# Design review: a minibinder against a DUF4160 domain-containing protein

The binder covered a surface of a DUF4160 domain-containing protein from Dyadobacter where a loop, a strand and a helix lay side by side. The loop and strand offered nonpolar side chains and exposed backbone, while the helix mixed nonpolar residues with polar ones.

Target sequence: MPKILEYFGIVFYFYSNDHLPIHVHVSYNEFETVFEIFFEEGKLKEVRLRDVPGIEALPAVQFKEARKVIEAYAEVIVNRWTDFFVLKKKVSIIKITKRL

Starting binder, 94 residues: SIILNKFQDQFDIKMKEFQDQVDEKHKDEKNKKIVAAIDKKAMIGIFMIFNNAYLRMVGEGLDTEADLKAFIAEIEKKAEVQMIKAAEEILAQQ

Here is the predicted structure of the unmutated complex.
Amino acid sequence: MPKILEYFGIVFYFYSNDHLPIHVHVSYNEFETVFEIFFEEGKLKEVRLRDVPGIEALPAVQFKEARKVIEAYAEVIVNRWTDFFVLKKKVSIIKITKRL
Amino acid sequence: SIILNKFQDQFDIKMKEFQDQVDEKHKDEKNKKIVAAIDKKAMIGIFMIFNNAYLRMVGEGLDTEADLKAFIAEIEKKAEVQMIKAAEEILAQQ
Repeated sequence: MPKILEYFGIVFYFYSNDHLPIHVHVSYNEFETVFEIFFEEGKLKEVRLRDVPGIEALPAVQFKEARKVIEAYAEVIVNRWTDFFVLKKKVSIIKITKRL
Repeated sequence: SIILNKFQDQFDIKMKEFQDQVDEKHKDEKNKKIVAAIDKKAMIGIFMIFNNAYLRMVGEGLDTEADLKAFIAEIEKKAEVQMIKAAEEILAQQ
């Protein structure tokens, strides 16, 4: 399950499935939340949250930071999802070192 | 829901058809880099159309066979436009 983004200890990764809607697992320490991502006309329209069974959701601070990353990197996330699940290509992690 | 599962099946079918067309095209294509960029951009656009349609089906409570058929027809029209748009955008960058 490839890591695709990292932002100050917050890790974004794809899980083993490719069902709709596009979703990214976001972890920080022992916490994890799934972000379902929706687009309209190539732009981020909505983000929905889903719990991971048996894992506590991201704390409020990390949730807000993760949302900023997803909003800024939405196109990158879609490109990497397509590369990994549809085109069967390996994807590498992007480390985000600047505050958003 | 049964209808959302059928929608997922249609997505899987369309993406496989597109990948097969891409694989066949790339066997002989001399300008592989440009063609691959166009195909990837088109594929992403089609995926985003399916993803948005999924949200509309869930959000509007649309769960009949007629709703599925209407959404697939709408998606196919948008996909044709997206394929042309992807080519135009990539070629404009050359």

Every structure and outcome here reflects a computed view of the interface, not a laboratory measurement.

The binder's first helix rested mainly on the target loop around Leu20, and its second helix reached all three elements. Each trial altered the working design, meaning the best variant up to that point.

## Trial 1: Position 44

Valine went in place of binder Ile44, which lay against Val78, Asn79 and Thr82 on the target helix. The change likely made the binder neither tighter nor looser, and it was not kept. Valine still reached target Val78 and Thr82, suggesting that isoleucine's extra carbon added little.

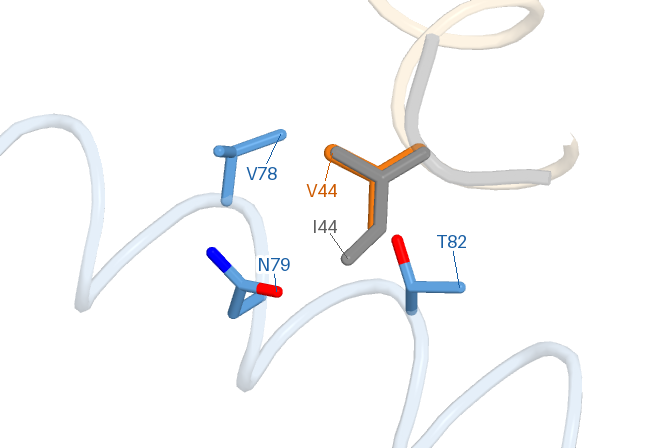
Valine (orange) in place of binder Ile44 (gray), with target Val78, Asn79 and Thr82 (blue). In every panel, a dashed line is a polar contact in that particular model; the text follows the consensus of the predictions, so the two can differ.

## Trial 2: Position 51

Alanine was tried in place of binder Asn51, which touched target Pro21 and hydrogen-bonded to the backbone of Ile22 and Ile37. With alanine, the binder was expected to bind less tightly, so asparagine stayed. The variant could not be placed reliably on the target. A methyl side chain forms no hydrogen bonds, so the bridge between loop and strand was probably lost.

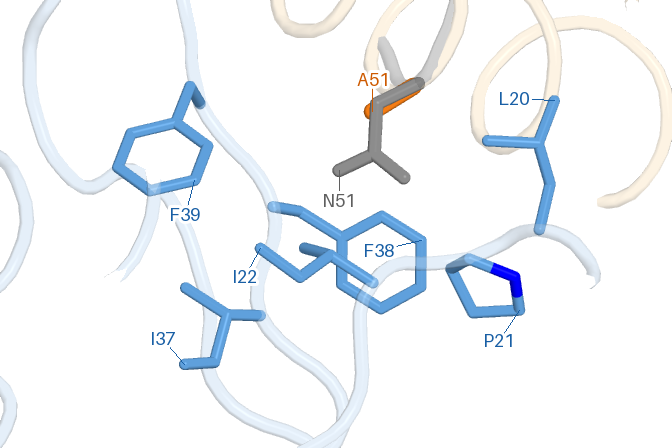
Alanine in place of binder Asn51, overlaid on the earlier pose near target Pro21, Ile22 and Ile37.

## Trial 3: Positions 44 and 48

This binder had valine in place of Ile44 and isoleucine in place of Met48. Ile44 had rested on the target helix, and Met48 on target Phe39, Gly42 and Val78. The variant was predicted to bind about as tightly as the working design and was set aside. Valine touched target Asn79 and Thr82, and isoleucine only Val78, so methionine's longer reach seemed dispensable.

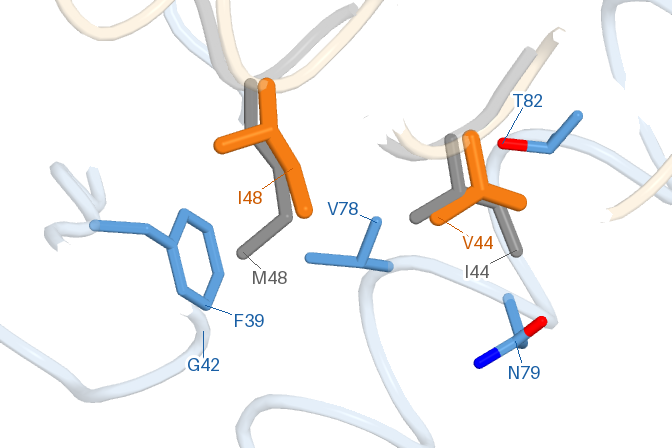
Valine and isoleucine in place of binder Ile44 and Met48, with target Phe39, Gly42, Val78, Asn79 and Thr82.

## Trial 4: Position 51

Valine went in place of binder Asn51, the link to the backbone of target Ile22 and Ile37. The modelled complex appeared less stable than that of the working design, and the change was dropped. No dependable pose emerged. Valine is closer to asparagine in size than alanine is, which suggested that bulk could not replace the amide's hydrogen bonds.

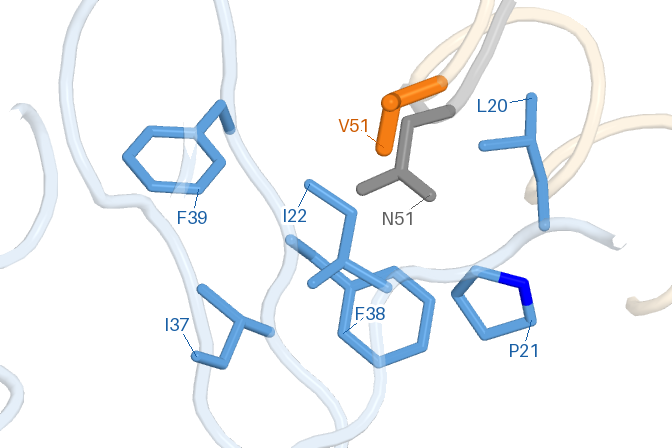
Valine in place of binder Asn51, near target Pro21, Ile22 and Ile37.

## Trial 5: Position 48

Valine was put in place of binder Met48, which spanned target Phe39, Gly42 and Val78. In the prediction, this left the binder no more or less sticky, and methionine remained. Valine touched only target Phe39, another sign that this position tolerated a shorter nonpolar side chain.

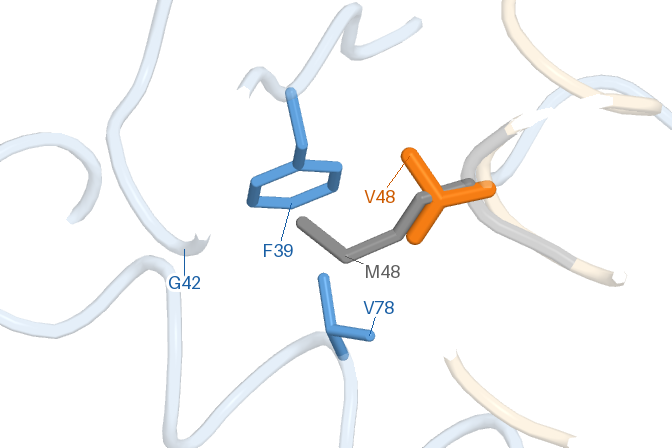
Valine in place of binder Met48, with target Phe39, Gly42 and Val78.

## Trial 6: Positions 40 and 52

The binder received tyrosine in place of Lys40 and phenylalanine in place of Asn52. Lys40 had formed a salt bridge with target Asp83 and leaned on Asn79 and Leu87, while Asn52 had grazed target Phe39 and Glu40. Together the changes likely made a looser binder, and neither was kept. The pose was too uncertain to interpret. Loss of the charge pair or crowding by either ring could have been responsible.

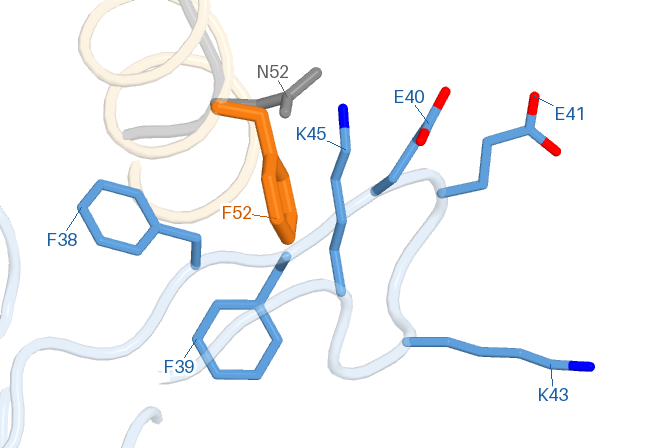
Phenylalanine in place of binder Asn52, overlaid on the earlier pose near target Phe38, Phe39 and Glu40.

## Trial 7: Positions 47 and 48

Valine went in place of binder Phe47, and isoleucine in place of Met48. The ring had contacted target Leu20, Ile22, Val78 and Trp81, and the methionine target Phe39, Gly42 and Val78. With both changes, the binder was expected to bind far more tightly, and it became the working design.

Val47 touched target Trp81, and Ile48 met target Phe39 and Val78. Elsewhere, binder Phe11 gained contact with target Val86, and binder Leu55 with target Pro21. The bulky ring may have kept the binder from settling onto the surface. Isoleucine's neutral showing in trial 3 pointed toward position 47, but valine was never tried there alone, so the gain belonged to the pair.

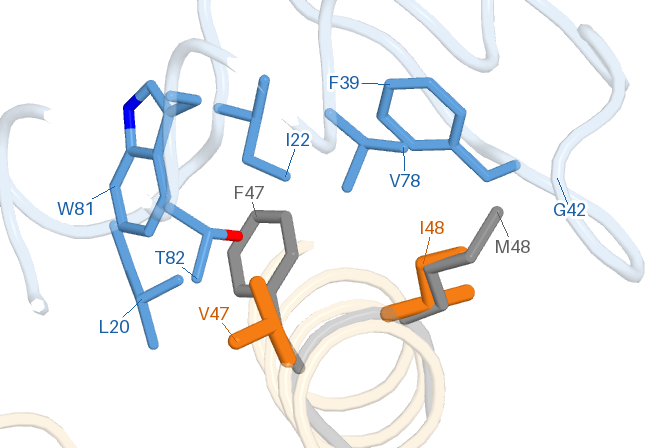
Valine and isoleucine in place of binder Phe47 and Met48, with target Leu20, Ile22, Phe39, Val78 and Trp81.

## Trial 8: Position 44

Valine in place of binder Ile44 was tried on the new working design, where isoleucine still lay against target Val78, Asn79 and Thr82. This variant was predicted to bind about as tightly and was not adopted. Valine kept the same partners, so the two branched side chains again seemed interchangeable.

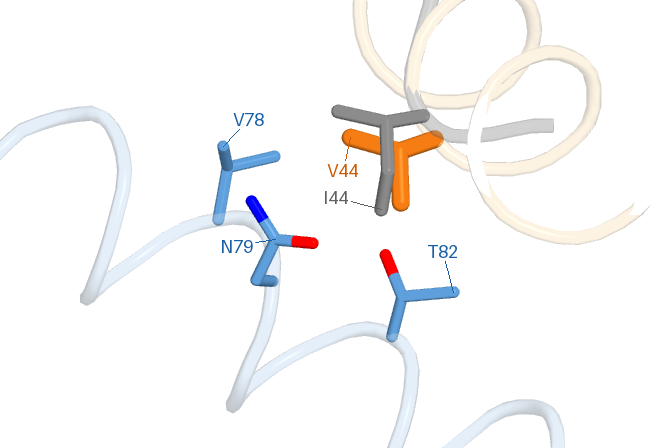
Valine in place of binder Ile44, beside target Val78, Asn79 and Thr82.

## Trial 9: Position 59

Lysine went in place of binder Gly59, which had no consistent contact with the target. The computed complex appeared about as stable as before, and glycine stayed. Lysine formed a salt bridge with target Glu46, while packing shifted elsewhere, with binder Phe11 leaving target Val86, for example. Those shifts may have offset the bridge, or the charge pair may have been worth little in competition with water.

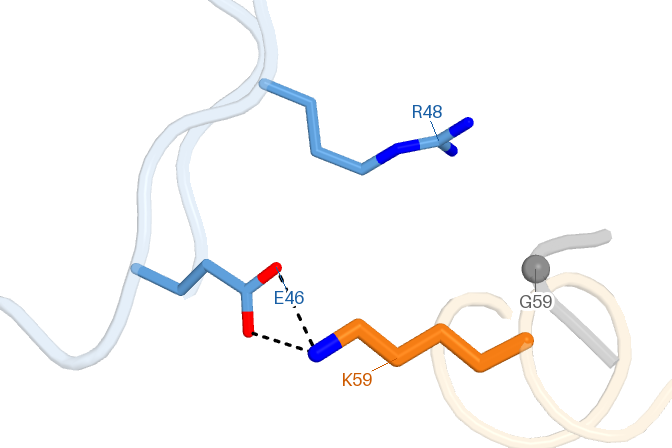
Lysine in place of binder Gly59, with target Glu46 and Arg48.

## Trial 10: Position 43

Valine was tried in place of binder Met43, which covered target Thr82, Val86 and Leu87. This left the binder's predicted grip about the same, and the change was not retained. Valine kept target Thr82 and Leu87 but fell short of Val86, a contact that was apparently not essential.

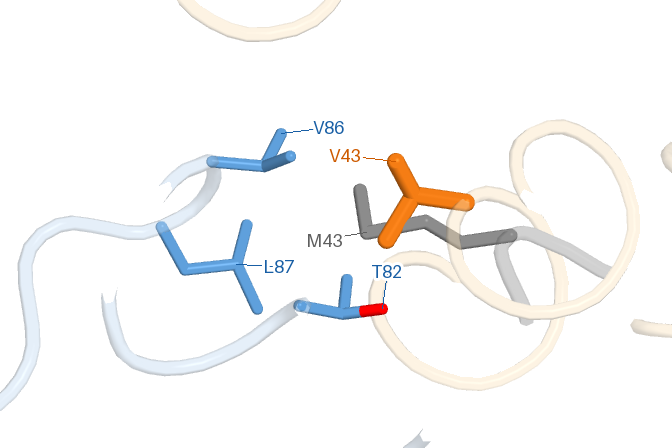
Valine in place of binder Met43, with target Thr82, Val86 and Leu87.

## Trial 11: Position 44

Asparagine went in place of binder Ile44, a nonpolar neighbor of target Val78, Asn79 and Thr82. The change likely made a tighter binder and was carried forward. The new amide hydrogen-bonded to the side chains of target Asn79 and Thr82 and to the backbone of Asn79. This patch seemed to reward a polar partner, which neither isoleucine nor valine could be.

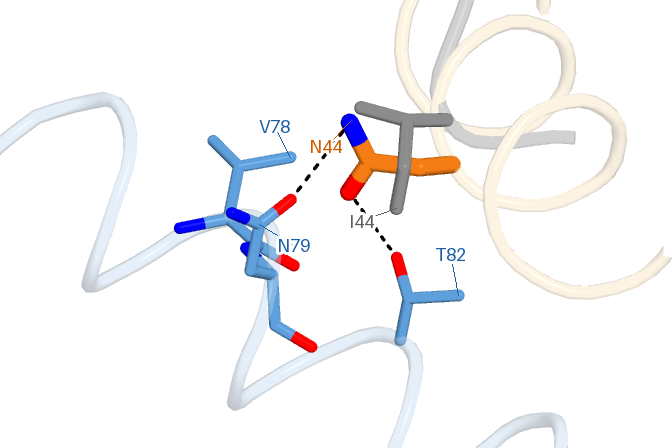
Asparagine in place of binder Ile44, with target Val78, Asn79 and Thr82.

## Trial 12: Position 51

Aspartate was put in place of binder Asn51, which sat against target Pro21 and Ile22 and bonded to the backbone of Ile22 and Ile37. The binder was expected to bind far less tightly, and the change was rejected. Aspartate kept the bond to target Ile22 but lost the one to Ile37. Although similar in shape, a carboxylate cannot donate a hydrogen bond and is costly to bury. Taken with alanine and valine, this implied a need for the amide itself.

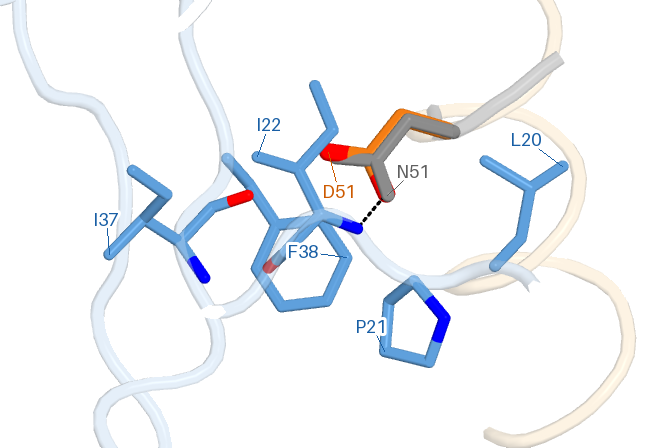
Aspartate in place of binder Asn51, with target Pro21, Ile22, Ile37 and Phe38.

## Trial 13: Positions 40 and 52

This binder carried tyrosine in place of Lys40 and valine in place of Asn52. Lys40 had paired with target Asp83 and touched Leu87. Asn52 by now lay against target Phe38 and bonded to the backbone of Phe39. The variant was predicted to bind far less tightly than the working design and was discarded. It gave no trustworthy pose. Tyrosine lacks the charge and valine the amide, so either loss, or both, could have mattered.

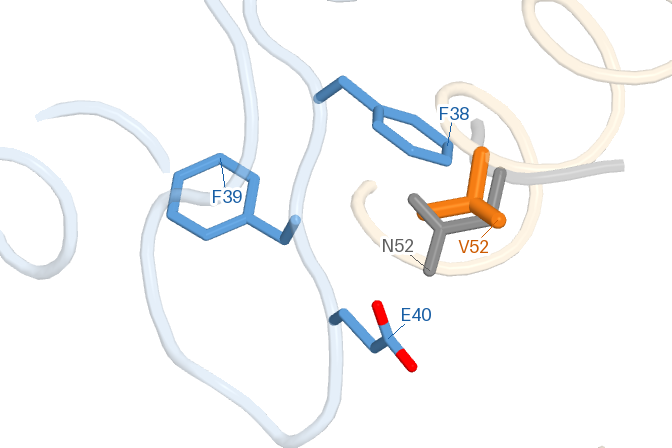
Valine in place of binder Asn52, overlaid on the earlier pose near target Phe38, Phe39 and Glu40.

## Trial 14: Position 55

Valine went in place of binder Leu55, which touched target Pro21 and Phe38. Carrying valine, the modelled complex appeared about as stable, and the working design stood. Only the contact with target Phe38 remained, so reaching Pro21 from here seemed unimportant.

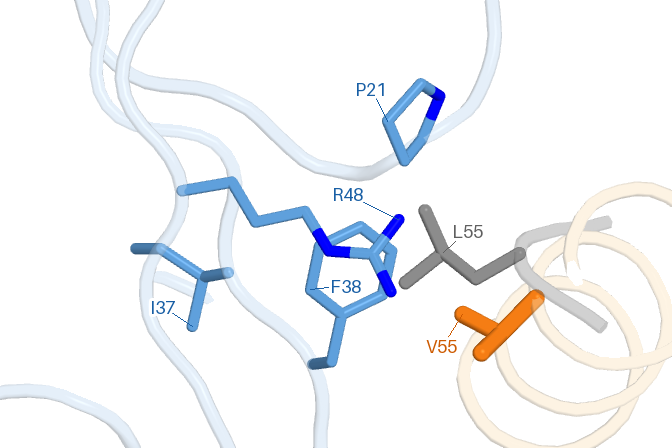
Valine in place of binder Leu55, with target Pro21, Ile37, Phe38 and Arg48.

## Trial 15: Positions 44 and 52

The binder took aspartate in place of Asn44 and phenylalanine in place of Asn52. Asn44 had hydrogen-bonded to target Asn79 and Thr82, and Asn52 to the backbone of target Phe39. In the prediction, the pair rendered the binder far less sticky, so both asparagines stayed.

Aspartate only brushed target Asn79, while the ring lay on target Phe39, Glu40 and Gly42. The hydrogen bonds at both positions were gone, and binder Phe7, Met43 and Asn51 lost some packing. The ring's new contacts apparently could not compensate, though the share of each change remained unknown.

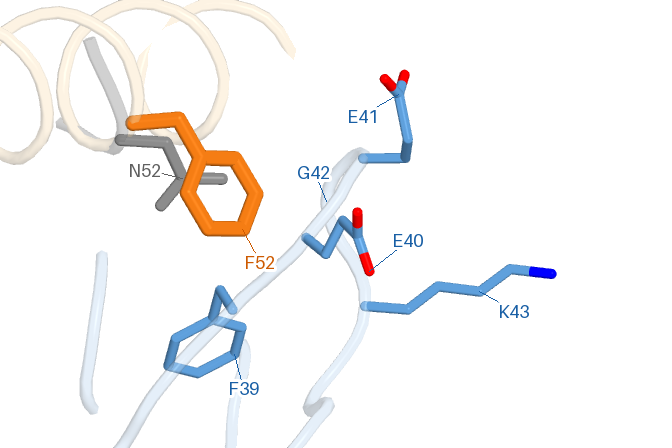
Phenylalanine in place of binder Asn52, with the earlier binder overlaid on the new pose near target Phe39, Glu40 and Gly42.

## Trial 16: Positions 54 and 55

Leucine went in place of binder Tyr54, and phenylalanine in place of Leu55. The tyrosine had covered target Leu20 and Pro21, and the old leucine target Pro21 and Phe38. The changes likely made a looser binder and were dropped. Leu54 kept its predecessor's partners, whereas Phe55 touched only target Phe38. Farther off, binder Phe7 left target Leu20, and binder Asn44 lost its bond to the backbone of target Asn79 as Lys40 gained one. The binder may have shifted, but the contacts singled out neither change.

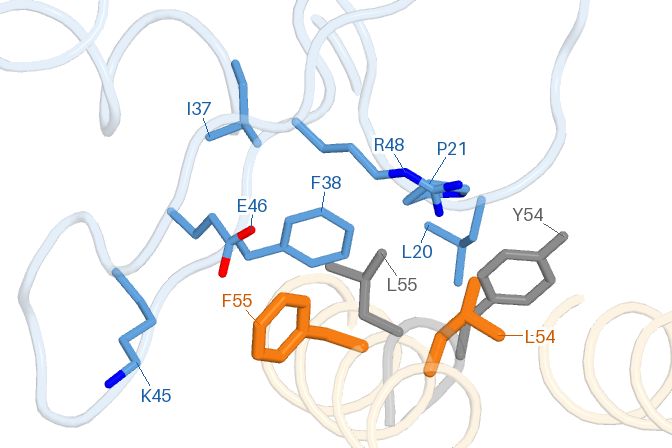
Leucine and phenylalanine in place of binder Tyr54 and Leu55, with target Leu20, Pro21, Phe38 and Arg48.

## Trial 17: Position 55

Aspartate was tried in place of binder Leu55, which rested on target Pro21 and Phe38. With aspartate, the binder was expected to bind more tightly, and the change was kept. Asp55 stayed against target Phe38 and formed a salt bridge with Arg48. Binder Gln19 also gained a hydrogen bond to the backbone of target Val86 and contact with Leu87. The charge pair, unavailable to leucine or valine, was the most direct candidate for the gain.

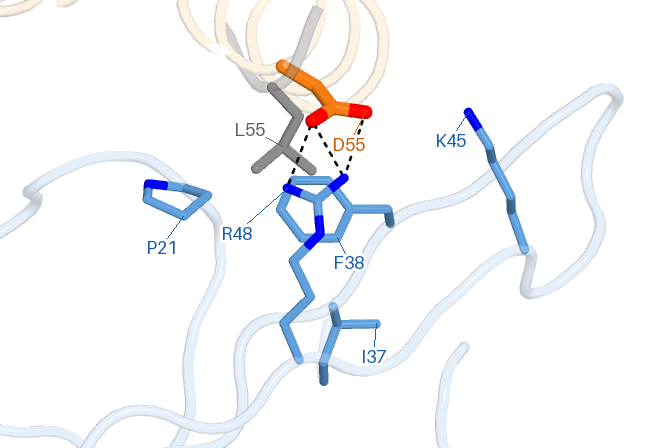
Aspartate in place of binder Leu55, with target Pro21, Phe38, Lys45 and Arg48.

## The final design

The best design came from trial 17 and was predicted to bind far more tightly than the start. It carried valine in place of Phe47, isoleucine in place of Met48, asparagine in place of Ile44 and aspartate in place of Leu55.

Final binder: SIILNKFQDQFDIKMKEFQDQVDEKHKDEKNKKIVAAIDKKAMNGIVIIFNNAYDRMVGEGLDTEADLKAFIAEIEKKAEVQMIKAAEEILAQQ

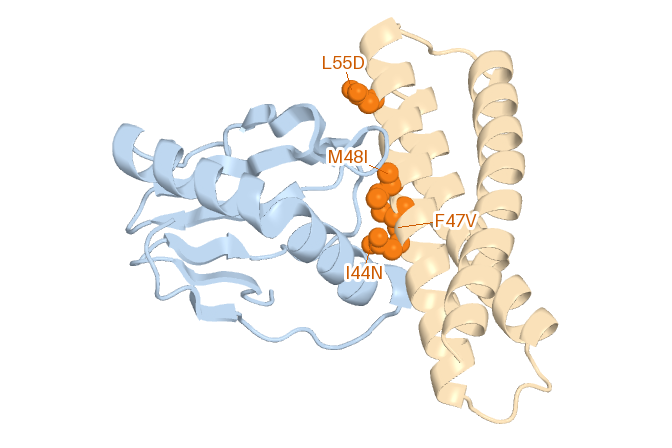
The final complex, with the target pale blue, the binder pale orange and the side chains that differ from the start as orange spheres.

## What this target wants from a binder

The predictions favored a nonpolar core with well-placed polar partners around it. Binder Phe7, Phe11, Phe50 and Tyr54 gathered around target Leu20, while binder Met15 and Met43 covered target Val86. Compact, branched side chains at binder positions 47 and 48 were favored as a pair near target Trp81 and Val78, over the original phenylalanine and methionine.

Among polar residues, the predictions favored asparagine at binder position 51 for the backbone of target Ile22 and Ile37, asparagine at 44 for target Asn79 and Thr82, and aspartate at 55 for target Arg48. They also supported keeping binder Lys40 opposite target Asp83 and binder Asn52 beside target Phe39, although neither was changed alone.

Swapping the original residue for valine at binder position 43, 44, 48 or 55 made little predicted difference, as did lysine at 59. The changes to avoid, as modelled, were nonpolar or acidic replacements for binder Asn51, paired changes that removed the polar contacts at 52 and at 40 or 44, and leucine at 54 combined with phenylalanine at 55.